Scientist: Which surface of the target does this nanobody cover?

Colleague: A helical face of a bacterial acylphosphatase and the strand beside it. All structures and binding outcomes here are computed, not measured.

Scientist: The target is: MKVHWKITLLGKVQGVWFRKSTQHEARKLGLTGFVKNEKDGSVYIEVEGEEAAVSEFVAWCSHGPDLASVKNVSMTKSDLEGFNSFVIA

The starting nanobody is: EVQLVESGGGLVQAGGSLRLSCAASGFTFSLSSFGWYRQAPGKQRVVVASIYSSGRTHYSNSVKGRFTISRDNAKNTVYLQMNSLKPEDTAVYYCAKDNINLSSTVTRLRYYWGQGTQVTVSS

Predicted structure:
């Protein structure tokens, strides 16, 4: 069953290779969507794919790459968009 | 109530091995993902290894090839086998679980932590 989640990460999440690491992890899990830095210092992700793979992806996002310090993860479920790949926006 | 209880820490010489255990209760263990984290003196708590409900694992670069995370669903226990220990592995090690629930439409993640177990690696 495919799901779509909008995810916001707060903490020390910019300038720590988060976006590149996110793209790598999403592609390993067969997920599509995008990741971008926001002007307020947060990282924003939209991820789409099989529910089990999305669950694993979110668990990874909660700690991120070695240099990151994720303090908060907020998620909202949304309708499928039909992304074809996972990109850095 | 979610409970995570670590054990197996201690003092060991460099090159030695330890196995940490995390006994879990208060939730459906087989559907959960877990992580081992460590916090060295004066440092931030960082992820060491993760094991997902699928059985897939992830390791930090500093422990890859030396540490193995595993789970025993029958015993509701997560393990961290630590081999080839180095002084820089000295830390308090924590077992952790998130509260991810993809059945809801809005979720704020938080973590459940154990009390921690001290690992000290002498040179």
């Amino acid at each position: 069953m495919k799901v779509h989640w909008k995810i916001t990460l707060l903490g020390k999440v910019q300038g720590v290779w988060f976006r590149k690491s996110t793209q790598h992890e999403a592609r390993k899990l067969g997920l599509t969507g995008f990741v971008k830095n926001e002007k307020d210092g947060s990282v924003y992700i939209e991820v789409e794919g099989e529910e089990a793979a999305v669950s694993e992806f979110v668990a990874w996002c909660s700690h991120g790459p070695d240099l990151a310090s994720v303090k908060n993860v907020s998620m909202t479920k949304s309708d499928l968009e039909g992304f074809n790949s996972f990109v850095i926006a | 109530e979610v409970q995570l209880v670590e054990s197996g820490g201690g003092l060991v010489q460099a090159g030695g091995s330890l196995r940490l255990s995390c006994a879990a209760s208060g939730f459906t263990f087989s559907l959960s993902s877990f992580g081992w984290y460590r916090q060295a003196p004066g440092k931030q708590r960082v992820v060491v290894a993760s094991i997902y409900s699928s059985g897939r694992t992830h390791y930090s670069n500093s422990v890859k090839g030396r540490f193995t995370i595993s789970r025993d669903n029958a015993k509701n226990t997560v393990y961290l086998q630590m081999n080839s220990l180095k002084p820089e592995d000295t830390a308090v090690y924590y077992c952790a679980k998130d509260n991810i629930n993809l059945s809801s439409t809005v979720t704020r993640l938080r973590y459940y932590w154990g009390q921690g177990t001290q690992v000290t690696v002498s040179s």

Numbering runs sequentially along each chain. In the binder's CDR2, R56 forms a salt bridge with target E56 but lies near the positive K28. What does R56Y do?

Colleague: It is predicted to bind worse, with no reliable placement on the target. Losing the salt bridge probably outweighs relieving the repulsion.

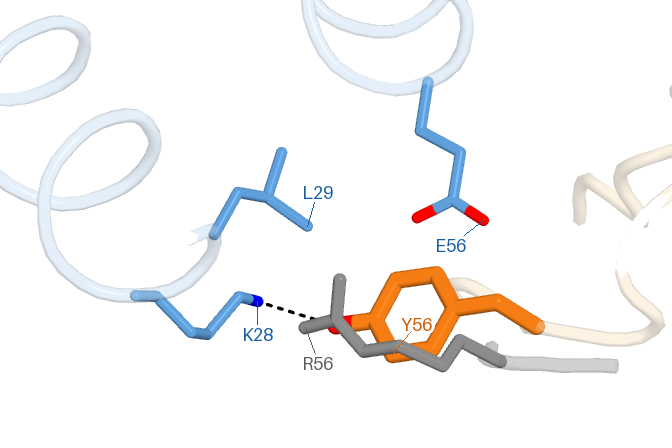
R56Y, with the old side chain gray, the new one orange, and target K28, L29 and E56 blue. In every panel, a dashed line is a polar contact in that particular model; the discussion ignores those that don't recur across predictions.

Scientist: And R56Y with H58E, where the CDR2 histidine rests against target W60?

Colleague: That also underperforms in silico, so the starting design stays. The pose is again uncertain, leaving the glutamate's own effect unclear.

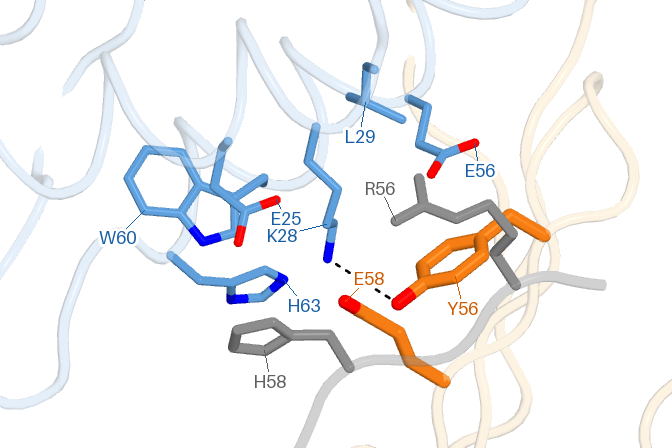
R56Y and H58E with target E25, K28, L29, E56, W60 and H63.

Scientist: In CDR3, D98 only grazes target A59. What about D98M?

Colleague: It is predicted to bind far better and becomes the current lead. Methionine just brushes target A59 and S62, while binder H58 gains contact with target H63, and binder N61 with target D66. Removing a partly buried charge may be the benefit.

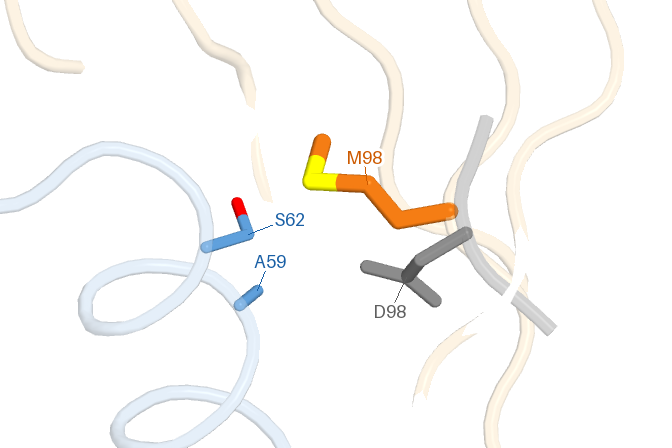
D98M with target A59 and S62.

Scientist: Binder R56 now pairs with target E25 and E56. How does R56K fare?

Colleague: It is less likely to bind, by the model. Lysine keeps only the E56 bridge, and binder N61 loses target D66. Arginine's broader charged group seems better at spanning both glutamates.

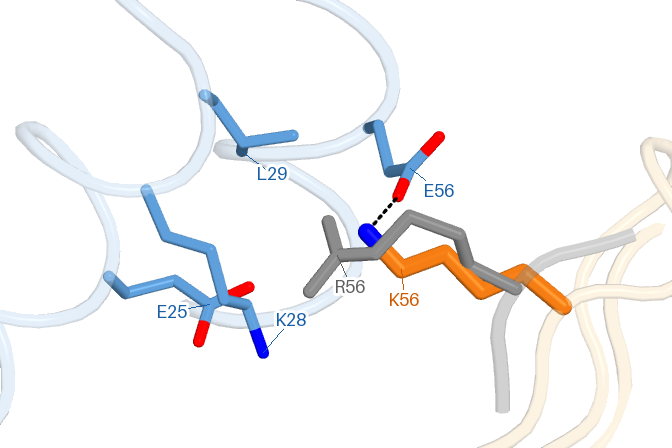
R56K with target E25, K28, L29 and E56.

Scientist: Binder H58 lies against target H63, and CDR3's R108 skims target N72, V73 and S74. What of H58Y with R108L?

Colleague: The design underperforms in silico. Tyrosine adds hydrogen bonds to target D66 and leucine meets target S74, so the contacts don't explain the decline.

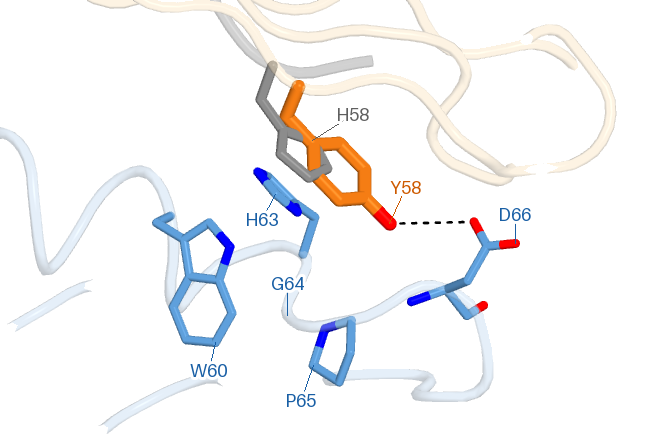
H58Y with target W60, H63, G64, P65 and D66.

Scientist: CDR3's S104 hardly reaches target W5 and K77. Does S104H matter?

Colleague: Predicted binding is about the same, and serine stays. Histidine only grazes W5, which suggests a peripheral position.

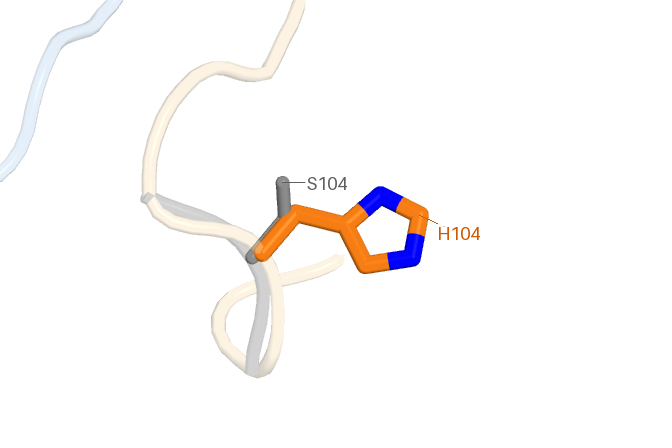
S104H, with no target residue close enough to draw.

Scientist: CDR3's L109 touches target S62 and pairs with the backbone of V73. What happens with L109A?

Colleague: It performs about equally in silico and isn't kept. Alanine retains the V73 contact and backbone hydrogen bond, which may matter more than side-chain length.

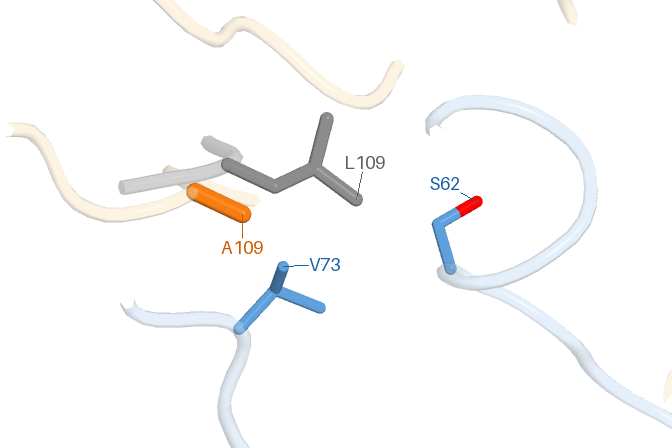
L109A with target S62 and V73.

Scientist: Nearby, binder T107 touches target W5 and pairs with the backbone of M75. And T107I?

Colleague: It is predicted to bind worse. Both contacts survive, so the cause is unclear, though packing is lost between binder N61 and target D66, and between binder I100 and target M75.

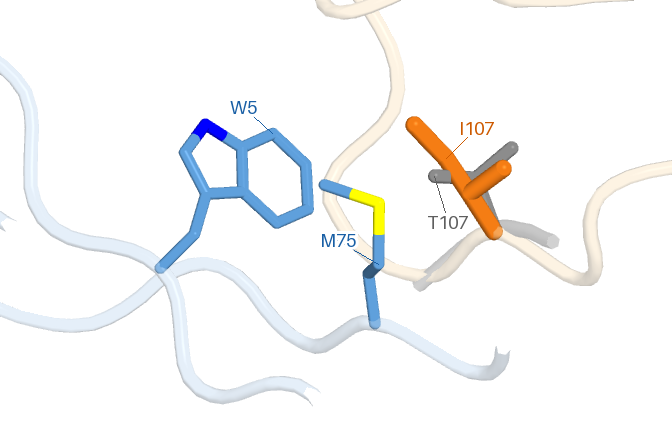
T107I with target W5 and M75.

Scientist: What about R108L alone, replacing the arginine that skims the target strand?

Colleague: By the model, binding is less likely. Leucine settles against target S74, while binder I100 shifts from target M75 to A59. This mutation could account for the earlier result with H58Y.

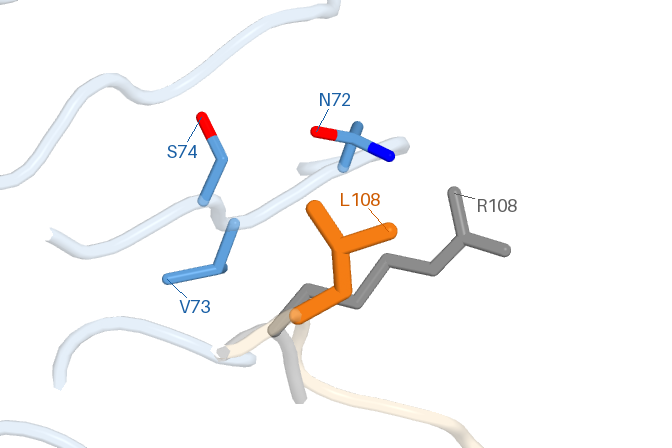
R108L with target N72, V73 and S74.

Scientist: CDR3's V106 lightly touches target M75 and T76. What does V106P do?

Colleague: It outperforms in silico and joins D98M in the current lead. Proline's contacts stay light, but binder T105 now lies against target W5 and K77, bonding to the K77 backbone through its side chain instead of its own backbone. Proline plausibly stiffens the loop in a useful shape.

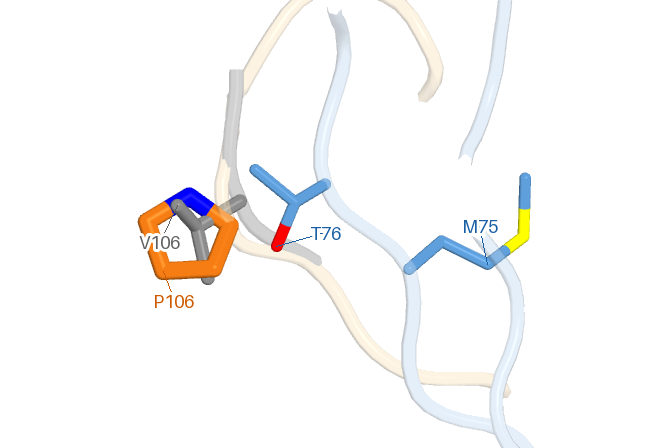
V106P with target M75 and T76.

Scientist: And T105P, at that threonine against target W5 and K77?

Colleague: Predicted binding is far worse. Proline makes no lasting target contact, and binder T107 loses W5. It lacks the hydroxyl and may also distort the loop.

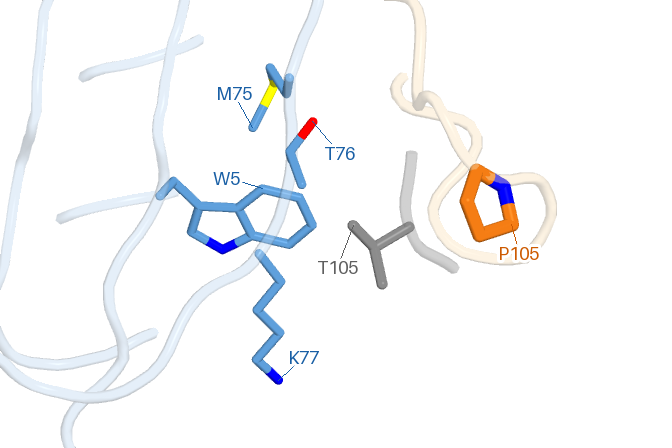
T105P with target W5, M75, T76 and K77.

Scientist: In CDR3, M98 grazes target S62, while Y111 rests on it and bonds to its backbone. How about M98H with Y111Q?

Colleague: That design is far less likely to bind, by the model. Histidine contacts target A59 and bonds to S62, but glutamine scarcely reaches S62. Either losing the ring or adding polarity at 98 could be responsible.

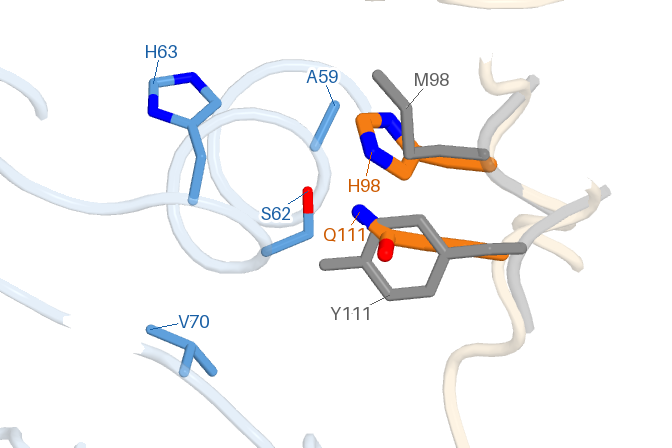
Y111Q and M98H with target A59, S62, H63 and V70.

Scientist: T105V keeps the shape of the threonine that contacts target W5 and K77. What follows?

Colleague: It underperforms by a wide margin in silico. Valine only brushes W5 and loses K77. Since a methyl replaces the hydroxyl, that hydrogen bond probably anchors the loop.

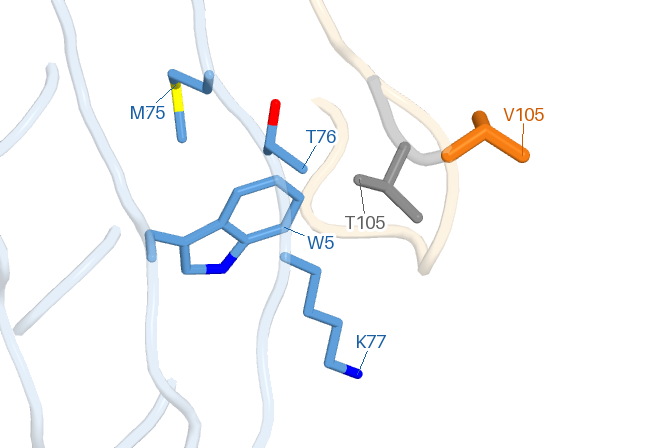
T105V with target W5, M75, T76 and K77.

Scientist: CDR2's Y52 covers target E56, A59 and W60 and bonds to H63. What if Y52H accompanies T105S, at the K77 contact?

Colleague: The pair is predicted to bind far worse, and no dependable pose emerges. A smaller ring or the missing threonine methyl might cost packing, but their effects can't be separated.

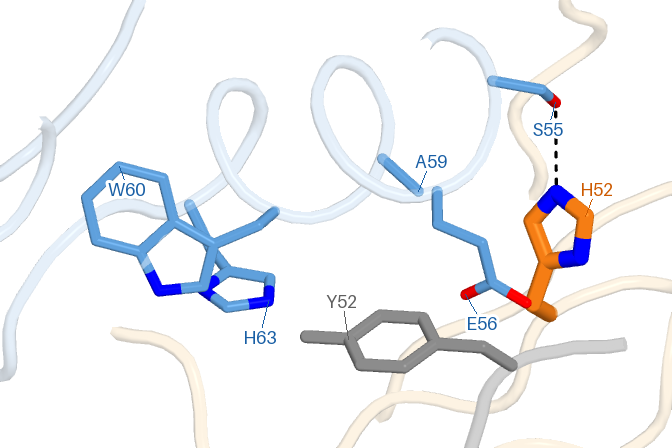
Y52H with target S55, E56, A59, W60 and H63.

Scientist: Binder H58 still touches target H63, and binder M98 grazes target S62. What about H58Y with M98I?

Colleague: This design is more likely to bind, by the model, and becomes the current lead. Tyrosine keeps H63 and bonds to the backbone of target D66, while isoleucine sits against S62. Framework Y37 and S60 also gain contacts, though binder N61 loses a hydrogen bond. Either mutation may improve the fit.

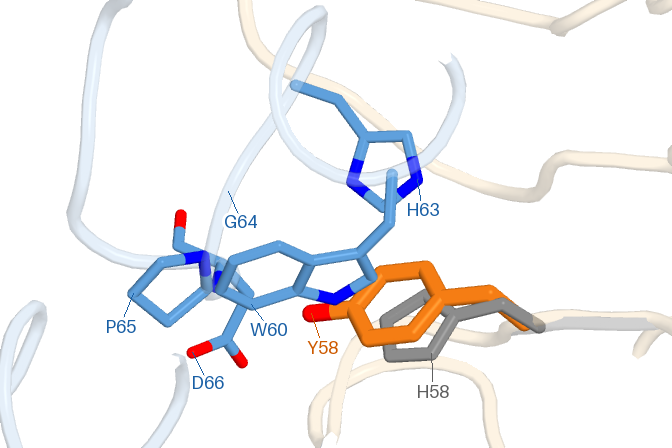
H58Y with target W60, H63, G64, P65 and D66.

Scientist: And Y58T, replacing that tyrosine against target H63 and D66?

Colleague: It underperforms in silico. Threonine hardly touches H63 and loses the D66 bond, presumably because it is too short.

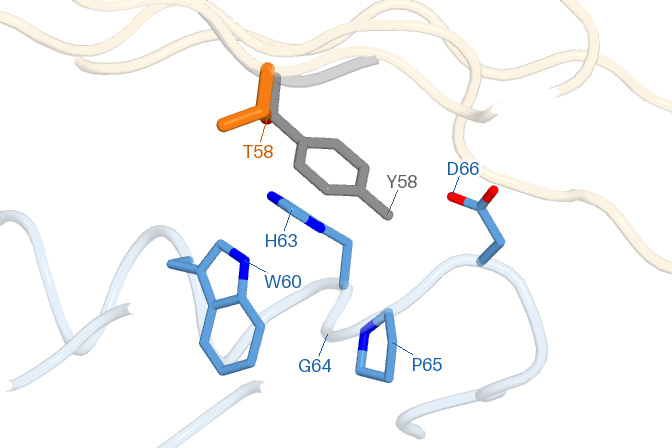
Y58T with target W60, H63, G64, P65 and D66.

Scientist: In CDR3, I100 contacts target V58 and M75, and L109 contacts target S62 and V73. How do I100V and L109V fare together?

Colleague: The design is predicted to bind better, and both are kept. Binder V100 nestles against target S55, V58 and A59, binder V109 retains the V73 pairing, and binder Y111 gains a bond to S62. Smaller side chains may let the loop seat more closely, though neither earns the credit alone.

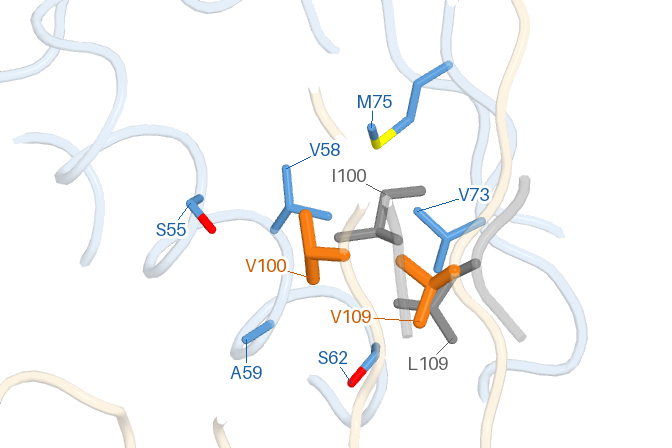
L109V and I100V with target S55, V58, A59, S62, V73 and M75.

Scientist: Binder R56 bridges target E25 and E56, and binder Y111 bonds to target S62. What of R56L with Y111N?

Colleague: Binding is far less likely, by the model. Leucine only skims target L29 and E56, asparagine scarcely meets S62, and CDR3 loses hydrogen bonds to target V73 and K77. Both mutations probably remove useful anchors.

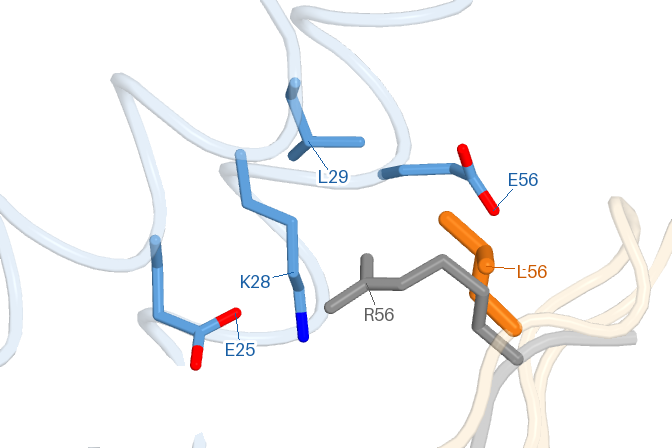
R56L with target E25, K28, L29 and E56.

Scientist: Which design is best overall?

Colleague: The one carrying H58Y, D98I, I100V, V106P and L109V. It is predicted to bind far better than the start, with a confidently modelled interface.

Its sequence is: EVQLVESGGGLVQAGGSLRLSCAASGFTFSLSSFGWYRQAPGKQRVVVASIYSSGRTYYSNSVKGRFTISRDNAKNTVYLQMNSLKPEDTAVYYCAKINVNLSSTPTRVRYYWGQGTQVTVSS

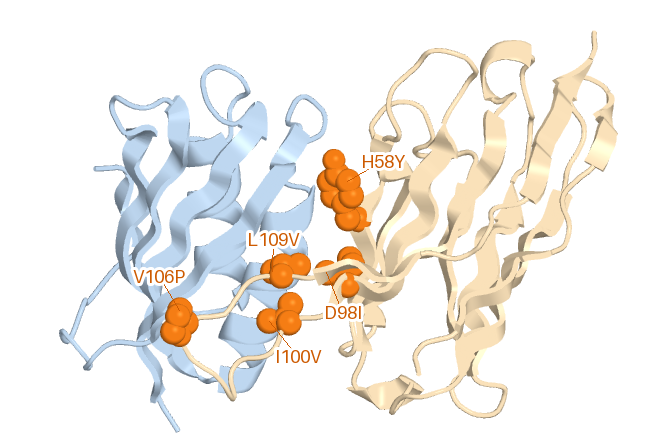
The final complex, with the target pale blue, the binder pale orange and mutated side chains as orange spheres.

Scientist: So what does this target want from a binder?

Colleague: In CDR2, the predictions favor arginine at 56 for target E25 and E56, and tyrosine at 58 to reach target H63 and D66. Binder Y52 and Y111 supply packing and hydrogen bonds along the helix, although their replacements appear only alongside other mutations.

In CDR3, they favor compact hydrophobic residues at 98 and 100 against the helix, and backbone pairing from 107 and 109 to the target strand. Threonine suits 105 and 107, proline suits 106, and 109 tolerates a small side chain.

They disfavor aspartate at binder position 98, leucine at 108, isoleucine at 107, a short threonine at 58, and replacing the arginine at 56. They weigh heavily against losing the hydroxyl at 105 that reaches the backbone of target K77.